# Designing a nanobody against a DUF433 protein

The target is a DUF433 domain-containing protein from Nostocales.

Target sequence: MATATNIGTLVTCSPDINNGRPVITGTKTSVSRVVVLYKQGANAEEIARRISHLNLAQVYAALAYYHVNRHQIETELAQAEAEYWNLAELHSQKDKNTDE

Starting nanobody, numbered sequentially along the chain: QVQLQESGGGTVQPGGSLKLSCSAAPELDVSRYSMGWFRQAPGQEREFVAGIRSLFGITYYADSVKGRFTISRDNAMNAVYLQMNSVKAEDTAVYYCAAEKRPGLIDYPEDYDYWGQGTQVTVSS

Computed backbone of the complex, before any changes:
Amino acid sequence: MATATNIGTLVTCSPDINNGRPVITGTKTSVSRVVVLYKQGANAEEIARRISHLNLAQVYAALAYYHVNRHQIETELAQAEAEYWNLAELHSQKDKNTDE
Amino acid sequence: QVQLQESGGGTVQPGGSLKLSCSAAPELDVSRYSMGWFRQAPGQEREFVAGIRSLFGITYYADSVKGRFTISRDNAMNAVYLQMNSVKAEDTAVYYCAAEKRPGLIDYPEDYDYWGQGTQVTVSS
């Protein structure tokens, strides 16, 4: 027996999942990963092809979530950038200490 | 010493094109910073125009410039550009290049730590 899916259930935001960062329900795929591909120019159908375990509804739900919660997702992207460059700095310091 | 310097400003007719450049000093590696263009007309607040994140080349545009302006980054030249096409009178402003020392919200000027001196763009009828 099929019931109508509440679109809000397609995205999950829980402190126990992905450090509280929103994910597509039942997957490990974050909303921000979908947003990055979208901002790089992929349309929803291309995103669903690239992330093959997602269907089109899940991709659109992630994008809708982004547009409603822009501040949250943009903060998440900024934090990911900070984490990335902190790691790059540590690797650069390690390379110099090993007399590269 | 100035860490960001804009160039390429000037007078352009409505519907014309202009390319702004932002050159960064060597100690400010543009590939590691989110970069933004802002503008300010007399008597108005500084307004976000375009931005580019340090990862994945993600770009952002104010609604007023979408489809007309393009931000790009050239890591070899340590520079960021703003290609302005189909310019309008309302694009007249001083344009500023800025960089975020720590990644923040791309369209919030308060999150930007380094600012250029600005370059004037005048769209004359």

All structures and binding effects here are computed, and confirming them would take experiments.

## CDR2 and its neighbours

What happens when the nanobody takes R32K, R53L, L55I and P103Q together? Its R32 rests on target W85, R53 forms salt bridges with target E74 and E81, L55 touches target E81, Y84 and W85, and P103 meets target A78, E81 and A82. Against the parent, meaning the best design so far, the predicted effect is strongly negative. No reliable binding arrangement emerges. Losing the charge of R53 is a plausible cause, but the four changes cannot be separated.

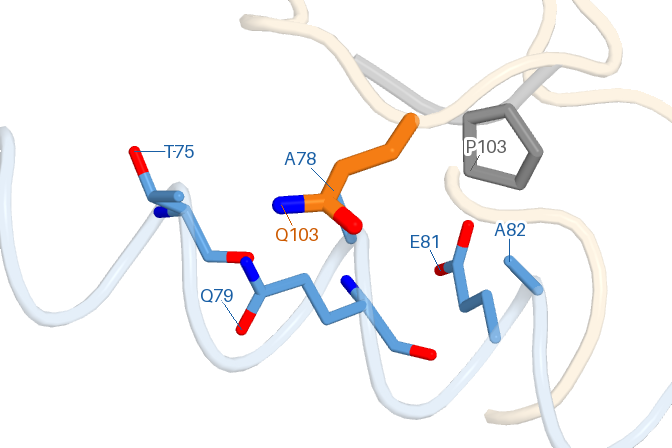
P103Q near target A78, E81 and A82, with the candidate laid onto the parent's pose; in all close-ups, old side chains are gray, new ones orange and target residues blue. Here and below, any dashes link polar atoms that lie close in one sampled model; the description keeps to bonds found in a majority of the models.

What does R53G do alone? Besides its salt bridges, the nanobody's arginine hydrogen-bonds to the backbone of target E74. The predicted effect is again strongly negative, and the nanobody has no dependable placement. Glycine offers neither charge nor reach, which suggests that an arginine spanning the two glutamates anchors the complex.

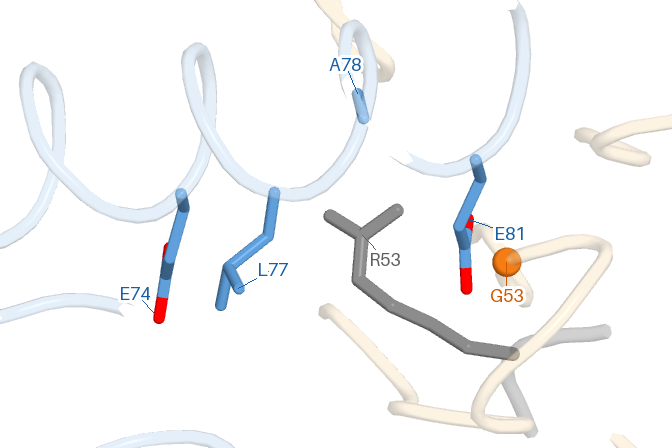
R53G with target E74, L77, A78 and E81.

How do F56Y and I58L fare in CDR2? F56 touches target V36 and hydrogen-bonds through its backbone to target Q40, while I58 lies against target V36 and K39. The predicted effect is positive, and this candidate becomes the parent. Both new residues keep those contacts. The nanobody's T59 gains a backbone hydrogen bond to target K39, Y60 reaches the same lysine, and R53 meets target L77, although L55 leaves target W85. The loop may sit more snugly, but neither change can be credited alone.

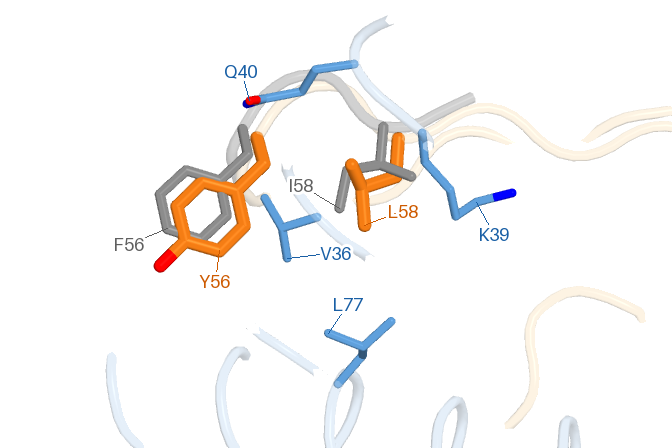
F56Y and I58L with target V36, K39, Q40 and L77.

What follows from S54A? In the parent, this serine hydrogen-bonds to target E81 and W85 and rests against the tryptophan. The change has a large negative predicted effect, leaving the binding mode unresolved. Alanine is essentially serine without its hydroxyl, so the side-chain hydrogen bonds probably matter greatly.

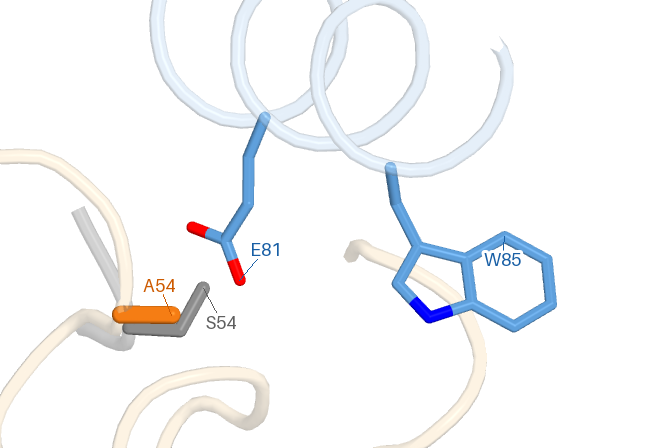
S54A with target E81 and W85.

What about aromatic rings at two CDR2 positions, R53W and L58F? R53 pairs with target E74 and E81, and L58 touches target V36 and K39. The predicted effect is strongly negative, with no trustworthy complex. Tryptophan cannot replace the salt bridges, which could explain the result whatever F58 contributes.

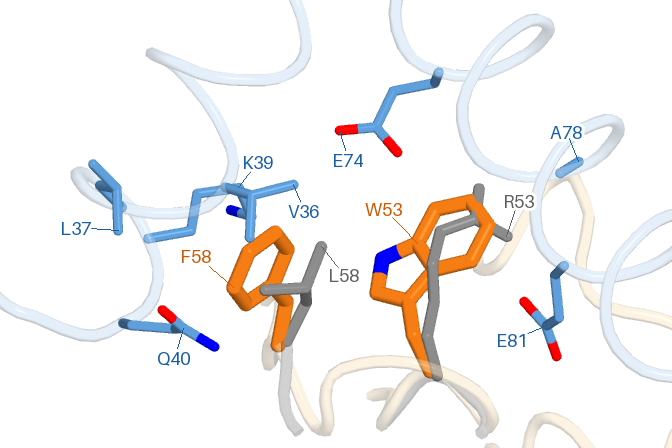
R53W and L58F near target V36, K39, E74 and E81, laid onto the parent's pose.

## Around target E74 and A78

How does the nanobody respond to Y60W with D107G? Y60 touches target K39 and E74 and hydrogen-bonds to the latter, while D107 has no lasting target contact. The predicted effect is negative. W60 keeps both neighbours and adds target L77, but loses the hydrogen bond. R53 also loses its bonds to target E74 and its contact with L77. The larger ring may displace the arginine, though D107G could contribute.

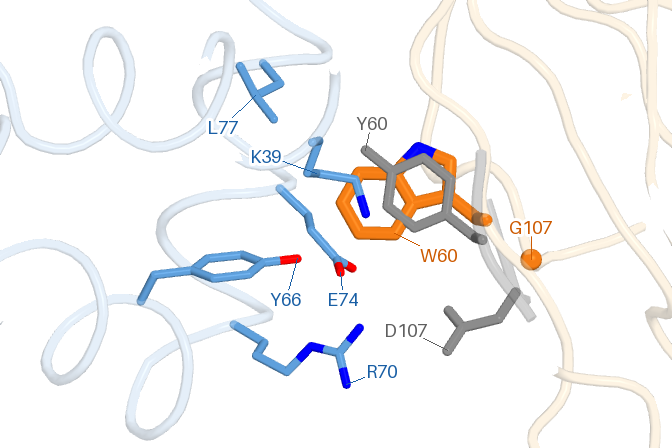
Y60W and D107G with target K39, R70, E74 and L77.

What does one added methyl group do in G104A? This CDR3 glycine only grazes target A78. The predicted effect is negative. Alanine makes the same faint contact, while the nanobody's P103 loses touch with target E81. The loop may need glycine's backbone freedom to position its neighbours.

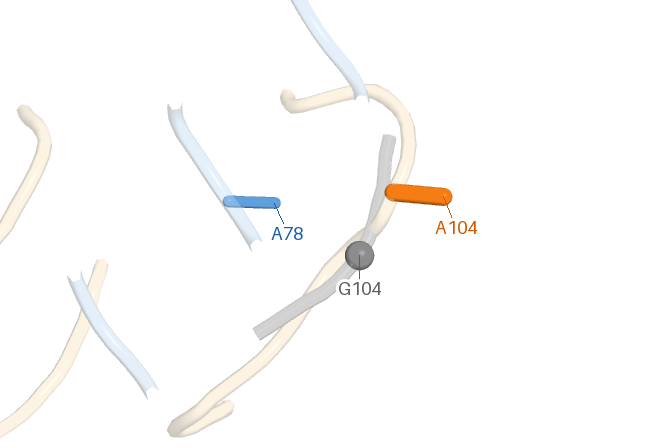
G104A beside target A78.

How does the set S34F, R53H, L55F and Y56W perform? The nanobody's S34 hydrogen-bonds to target E81, R53 bridges target E74 and E81, L55 touches target E81 and Y84, and Y56 meets target V36 and Q40. Here the predicted effect is strongly negative, and no convincing placement remains. Histidine is shorter than arginine and usually neutral, and phenylalanine lacks serine's hydroxyl, so target E81 probably loses its polar partners. Crowding is also possible.

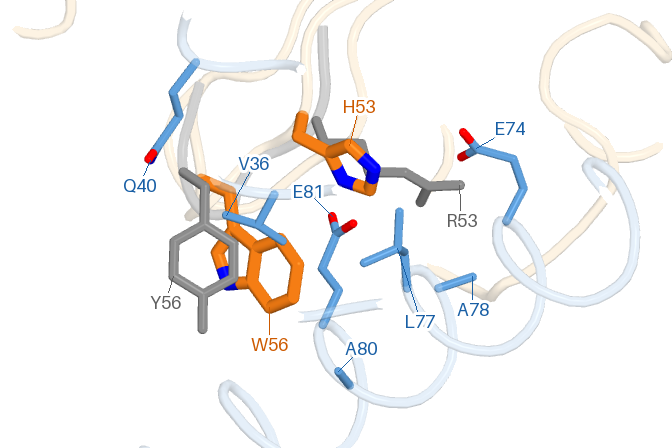
R53H and Y56W near target V36, Q40, E74 and E81, laid onto the parent's pose.

What results from Y56L with P103Y? Y56 lies on target V36 with a backbone bond to target Q40, and P103 touches target A78, E81 and A82. The predicted effect is strongly negative. With no reliable structure to inspect, the cause is uncertain. Position 56 may need an aromatic ring, but neither change is tested alone.

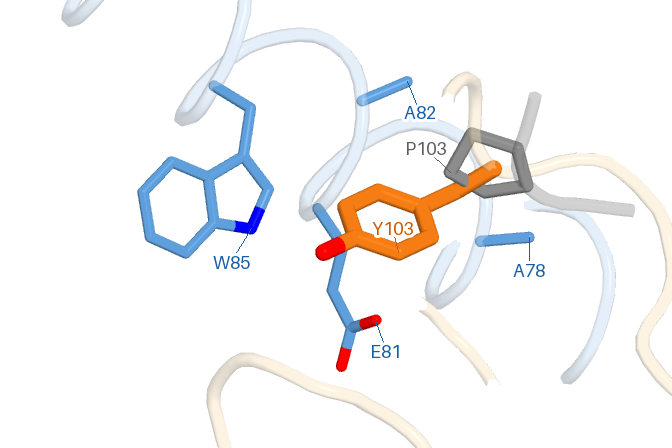
P103Y with target A78, E81, A82 and W85.

What if the nanobody's G104, in marginal contact with target A78, is changed by G104P? A large negative effect is predicted, and the complex becomes poorly defined. Proline restricts the backbone much more than alanine does, so the two results together suggest that this position needs flexibility or very little bulk.

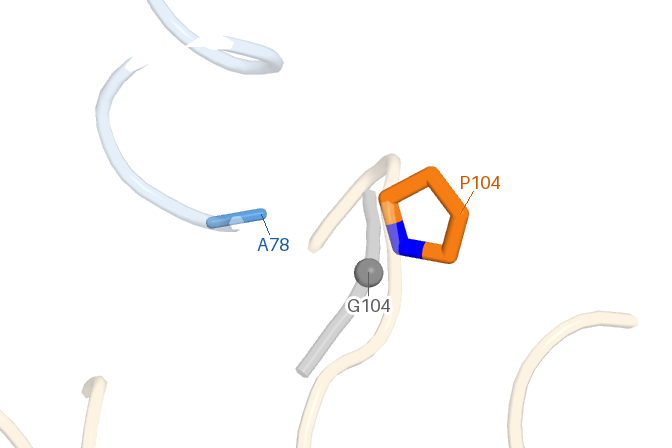
G104P beside target A78.

## Across the binding loops

How do L55R, Y56F, Y60H and L105P work together? L55 touches target E81 and Y84, Y56 meets target V36 and Q40, Y60 contacts target K39 and E74, and L105 rests on target H71 and E74. Their predicted effect is strongly negative, without a settled binding mode. F56 was compatible with the starting complex, so suspicion falls more on the others, which replace two hydrophobic leucines and remove the hydroxyl at position 60.

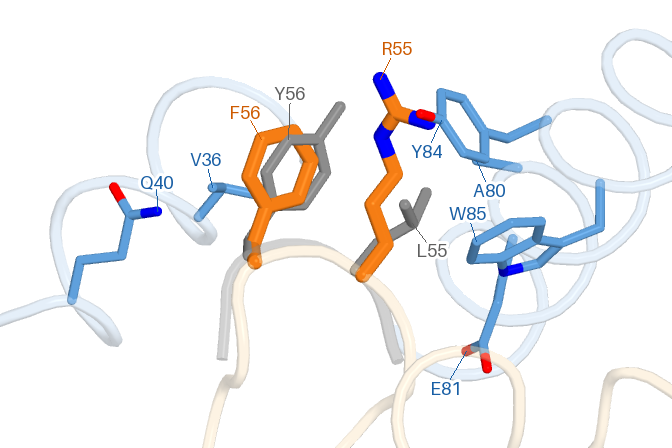
L55R and Y56F near target V36, Q40, E81, Y84 and W85, laid onto the parent's pose.

What does S34D do in CDR1, where the serine hydrogen-bonds to target E81? The predicted effect is strongly negative, and the nanobody cannot be placed with confidence. Aspartate probably repels the glutamate, putting a negative charge where a hydrogen-bond donor had been.

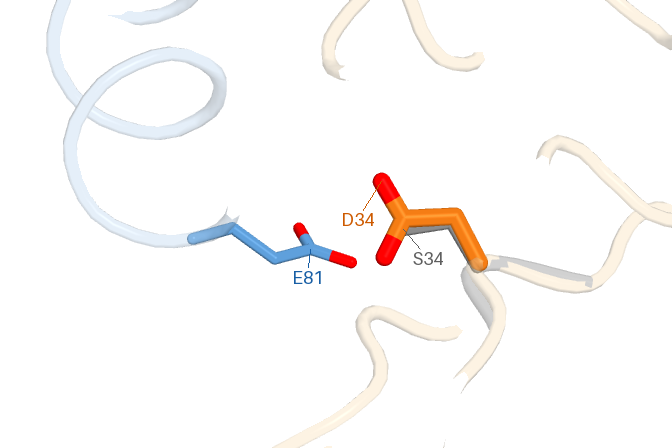
S34D near target E81, laid onto the parent's pose.

What comes of L28R, L58V, G104P and Y108L? The nanobody's L28 and Y108 have no persistent target contacts, L58 touches target V36 and K39, and G104 brushes target A78. The prediction is a strongly negative effect, with no credible arrangement. G104P does as much on its own, so little can be learned about the other three changes.

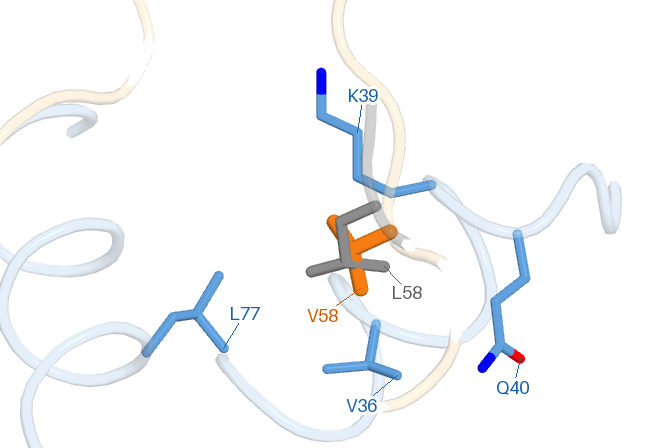
L58V with target V36, K39, Q40 and L77.

What is the effect of Y33S, at a CDR1 tyrosine with no stable target contact? It is predicted to be positive, and the candidate becomes the new parent. Serine makes no stable contact either, so the contacts do not explain the gain. An indirect effect on the loop bearing the nanobody's R32 and S34 is possible.

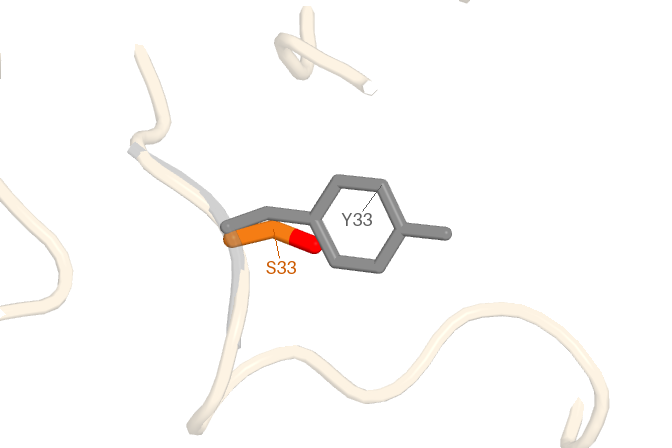
Y33S, with no target residue close enough to be drawn.

How does CDR2 respond to R53H, Y56S, L58Q and T59D? R53 pairs with target E74 and E81, Y56 and L58 cover target V36, and L58 and the backbone of T59 meet target K39. The predicted effect is strongly negative, and the binding geometry is unresolved. Losing the arginine while making a hydrophobic patch polar probably weakens the loop's hold in both places.

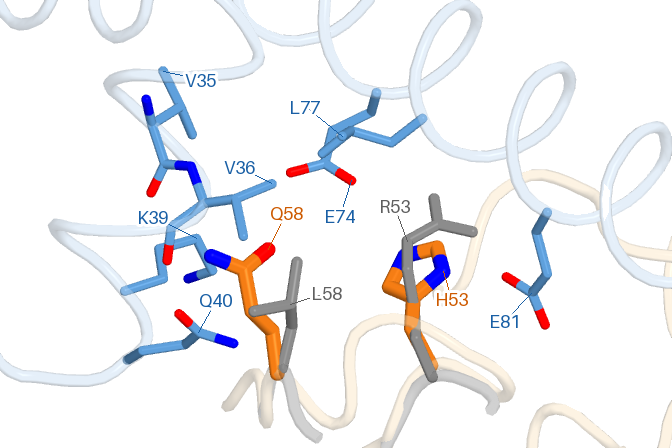
R53H and L58Q near target V36, K39, E74 and E81, laid onto the parent's pose.

## CDR3 and its surroundings

What does the charge-preserving K101R do? This nanobody lysine has no lasting contact with the target. The predicted effect is negative. Arginine finds no lasting partner either, so the contacts leave this result unexplained.

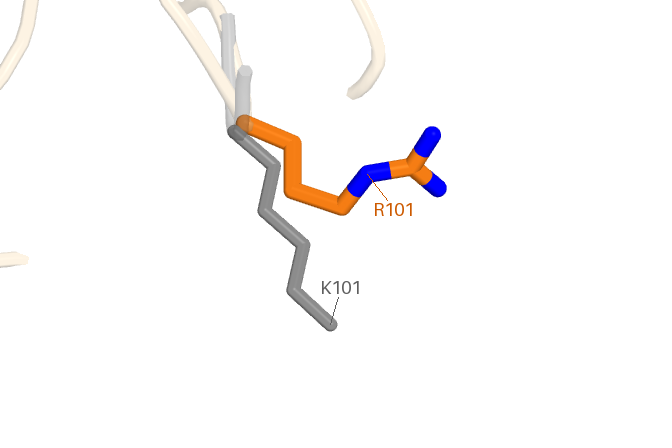
K101R, with no target residue close enough to be drawn.

What about R53S, L58Y, G104A and L105V? R53 bridges target E74 and E81, L58 touches target V36 and K39, G104 skims target A78, and L105 meets target H71 and E74. Together they have a strongly negative predicted effect and yield no dependable complex. Serine cannot form arginine's salt bridges, and G104A is unfavorable alone, so two likely causes are present.

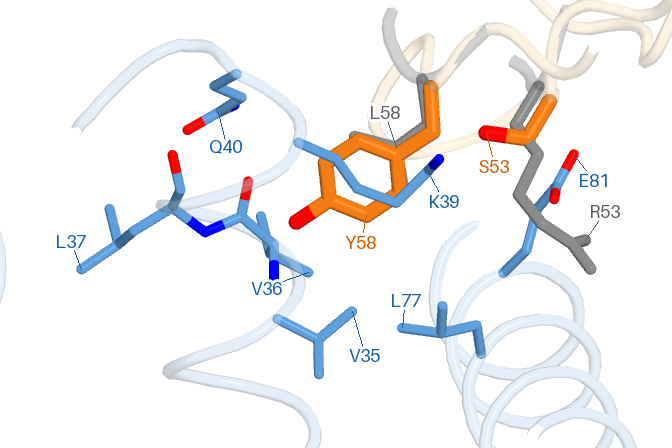
R53S and L58Y near target V36, K39, L77 and E81, laid onto the parent's pose.

How does L58I fare with P103F? L58 lies against target V36 and K39, and P103 against target A78, E81 and A82. The predicted effect is negative. I58 keeps the same partners, F103 trades target A78 for W85, and the nanobody's L55 regains target W85. This extra hydrophobic contact evidently is not enough. Either the return to isoleucine or the placement of the ring could be responsible.

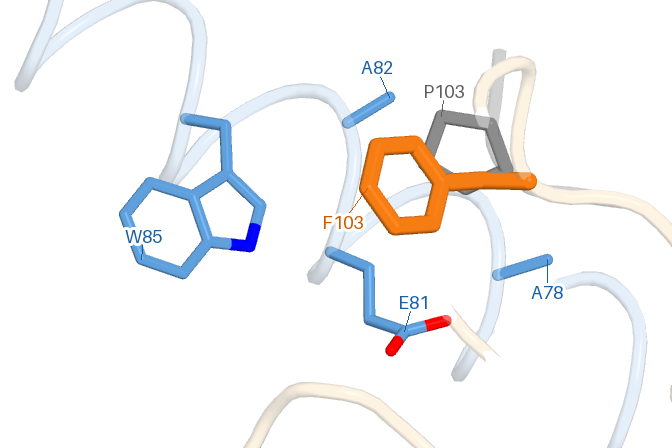
P103F with target A78, E81, A82 and W85.

What happens with S33R, E100A, P103Y and Y108P? Of these nanobody residues, only P103 steadily touches the target, at A78, E81 and A82. The predicted effect is positive, and all four changes are kept. Y103 lies against target Q79 and A82 and hydrogen-bonds to target N86. The nanobody's R102 now also reaches target A82 and N86, and L55 returns to target W85. R33 only brushes target E81, while A100 and P108 make no steady contact.

Tyrosine's hydroxyl offers a bond that phenylalanine cannot, and the added positive charge may suit this acidic surface. Still, no change is isolated, and P103Y was strongly unfavorable alongside Y56L, so its value may depend on its companions.

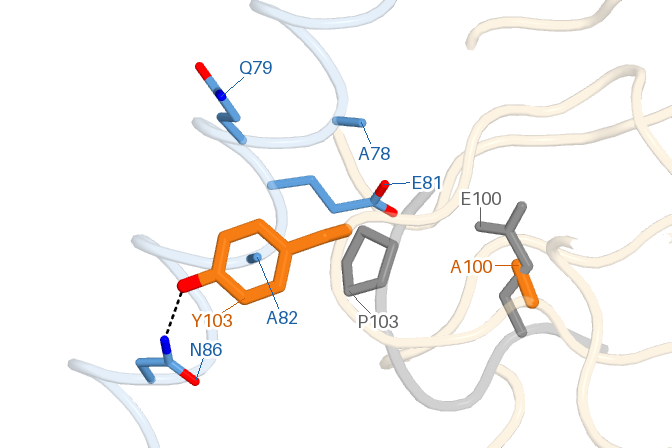
P103Y and E100A with target A78, Q79, E81, A82 and N86.

## The complete interface

This last candidate is the best overall, carrying Y33R, F56Y, I58L, E100A, P103Y and Y108P relative to the start. Its predicted binding is far better than the starting nanobody's, and its modelled interface is moderately confident.

Final sequence: QVQLQESGGGTVQPGGSLKLSCSAAPELDVSRRSMGWFRQAPGQEREFVAGIRSLYGLTYYADSVKGRFTISRDNAMNAVYLQMNSVKAEDTAVYYCAAAKRYGLIDPPEDYDYWGQGTQVTVSS

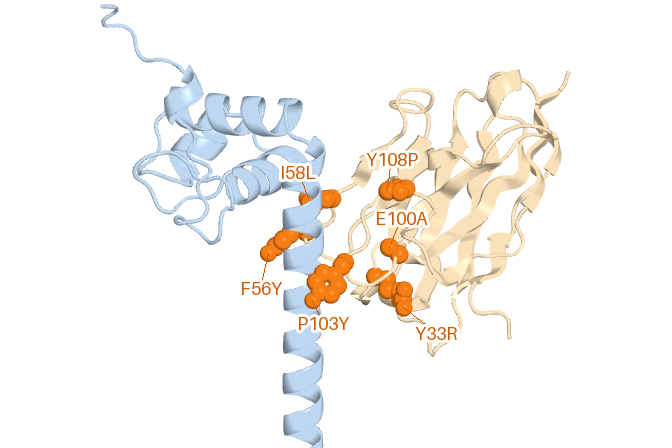
The final complex, with the target in pale blue, the nanobody in pale orange and side chains that differ from the start as orange spheres.

## What this target wants from a binder

The predictions favor positive charge and hydrogen-bond donors facing the target's helical E74 and E81. The nanobody's R53 bridges these glutamates, S34 and S54 bond to E81, and Y60 bonds to E74. Single changes support R53, S34 and S54 most directly.

Around this polar core, the predictions favor hydrophobic contact: the nanobody's Y56 on target V36, L58 along target K39, L55 against target Y84 and W85, and L105 beside target H71, E74 and T75. The nanobody's R32 also rests on target W85.

In CDR3, they favor glycine at 104. In the final combination, Y103 and R102 bond to target N86, R102 forms a salt bridge with target E89, and D107 forms one with target R70, though their individual contributions are unknown.

The predictions argue against replacing the nanobody's R53, removing the hydroxyl at 54, placing an acid at 34 or stiffening position 104. K101R and the original tyrosine at 33 are also disfavored, although neither position contacts the target steadily.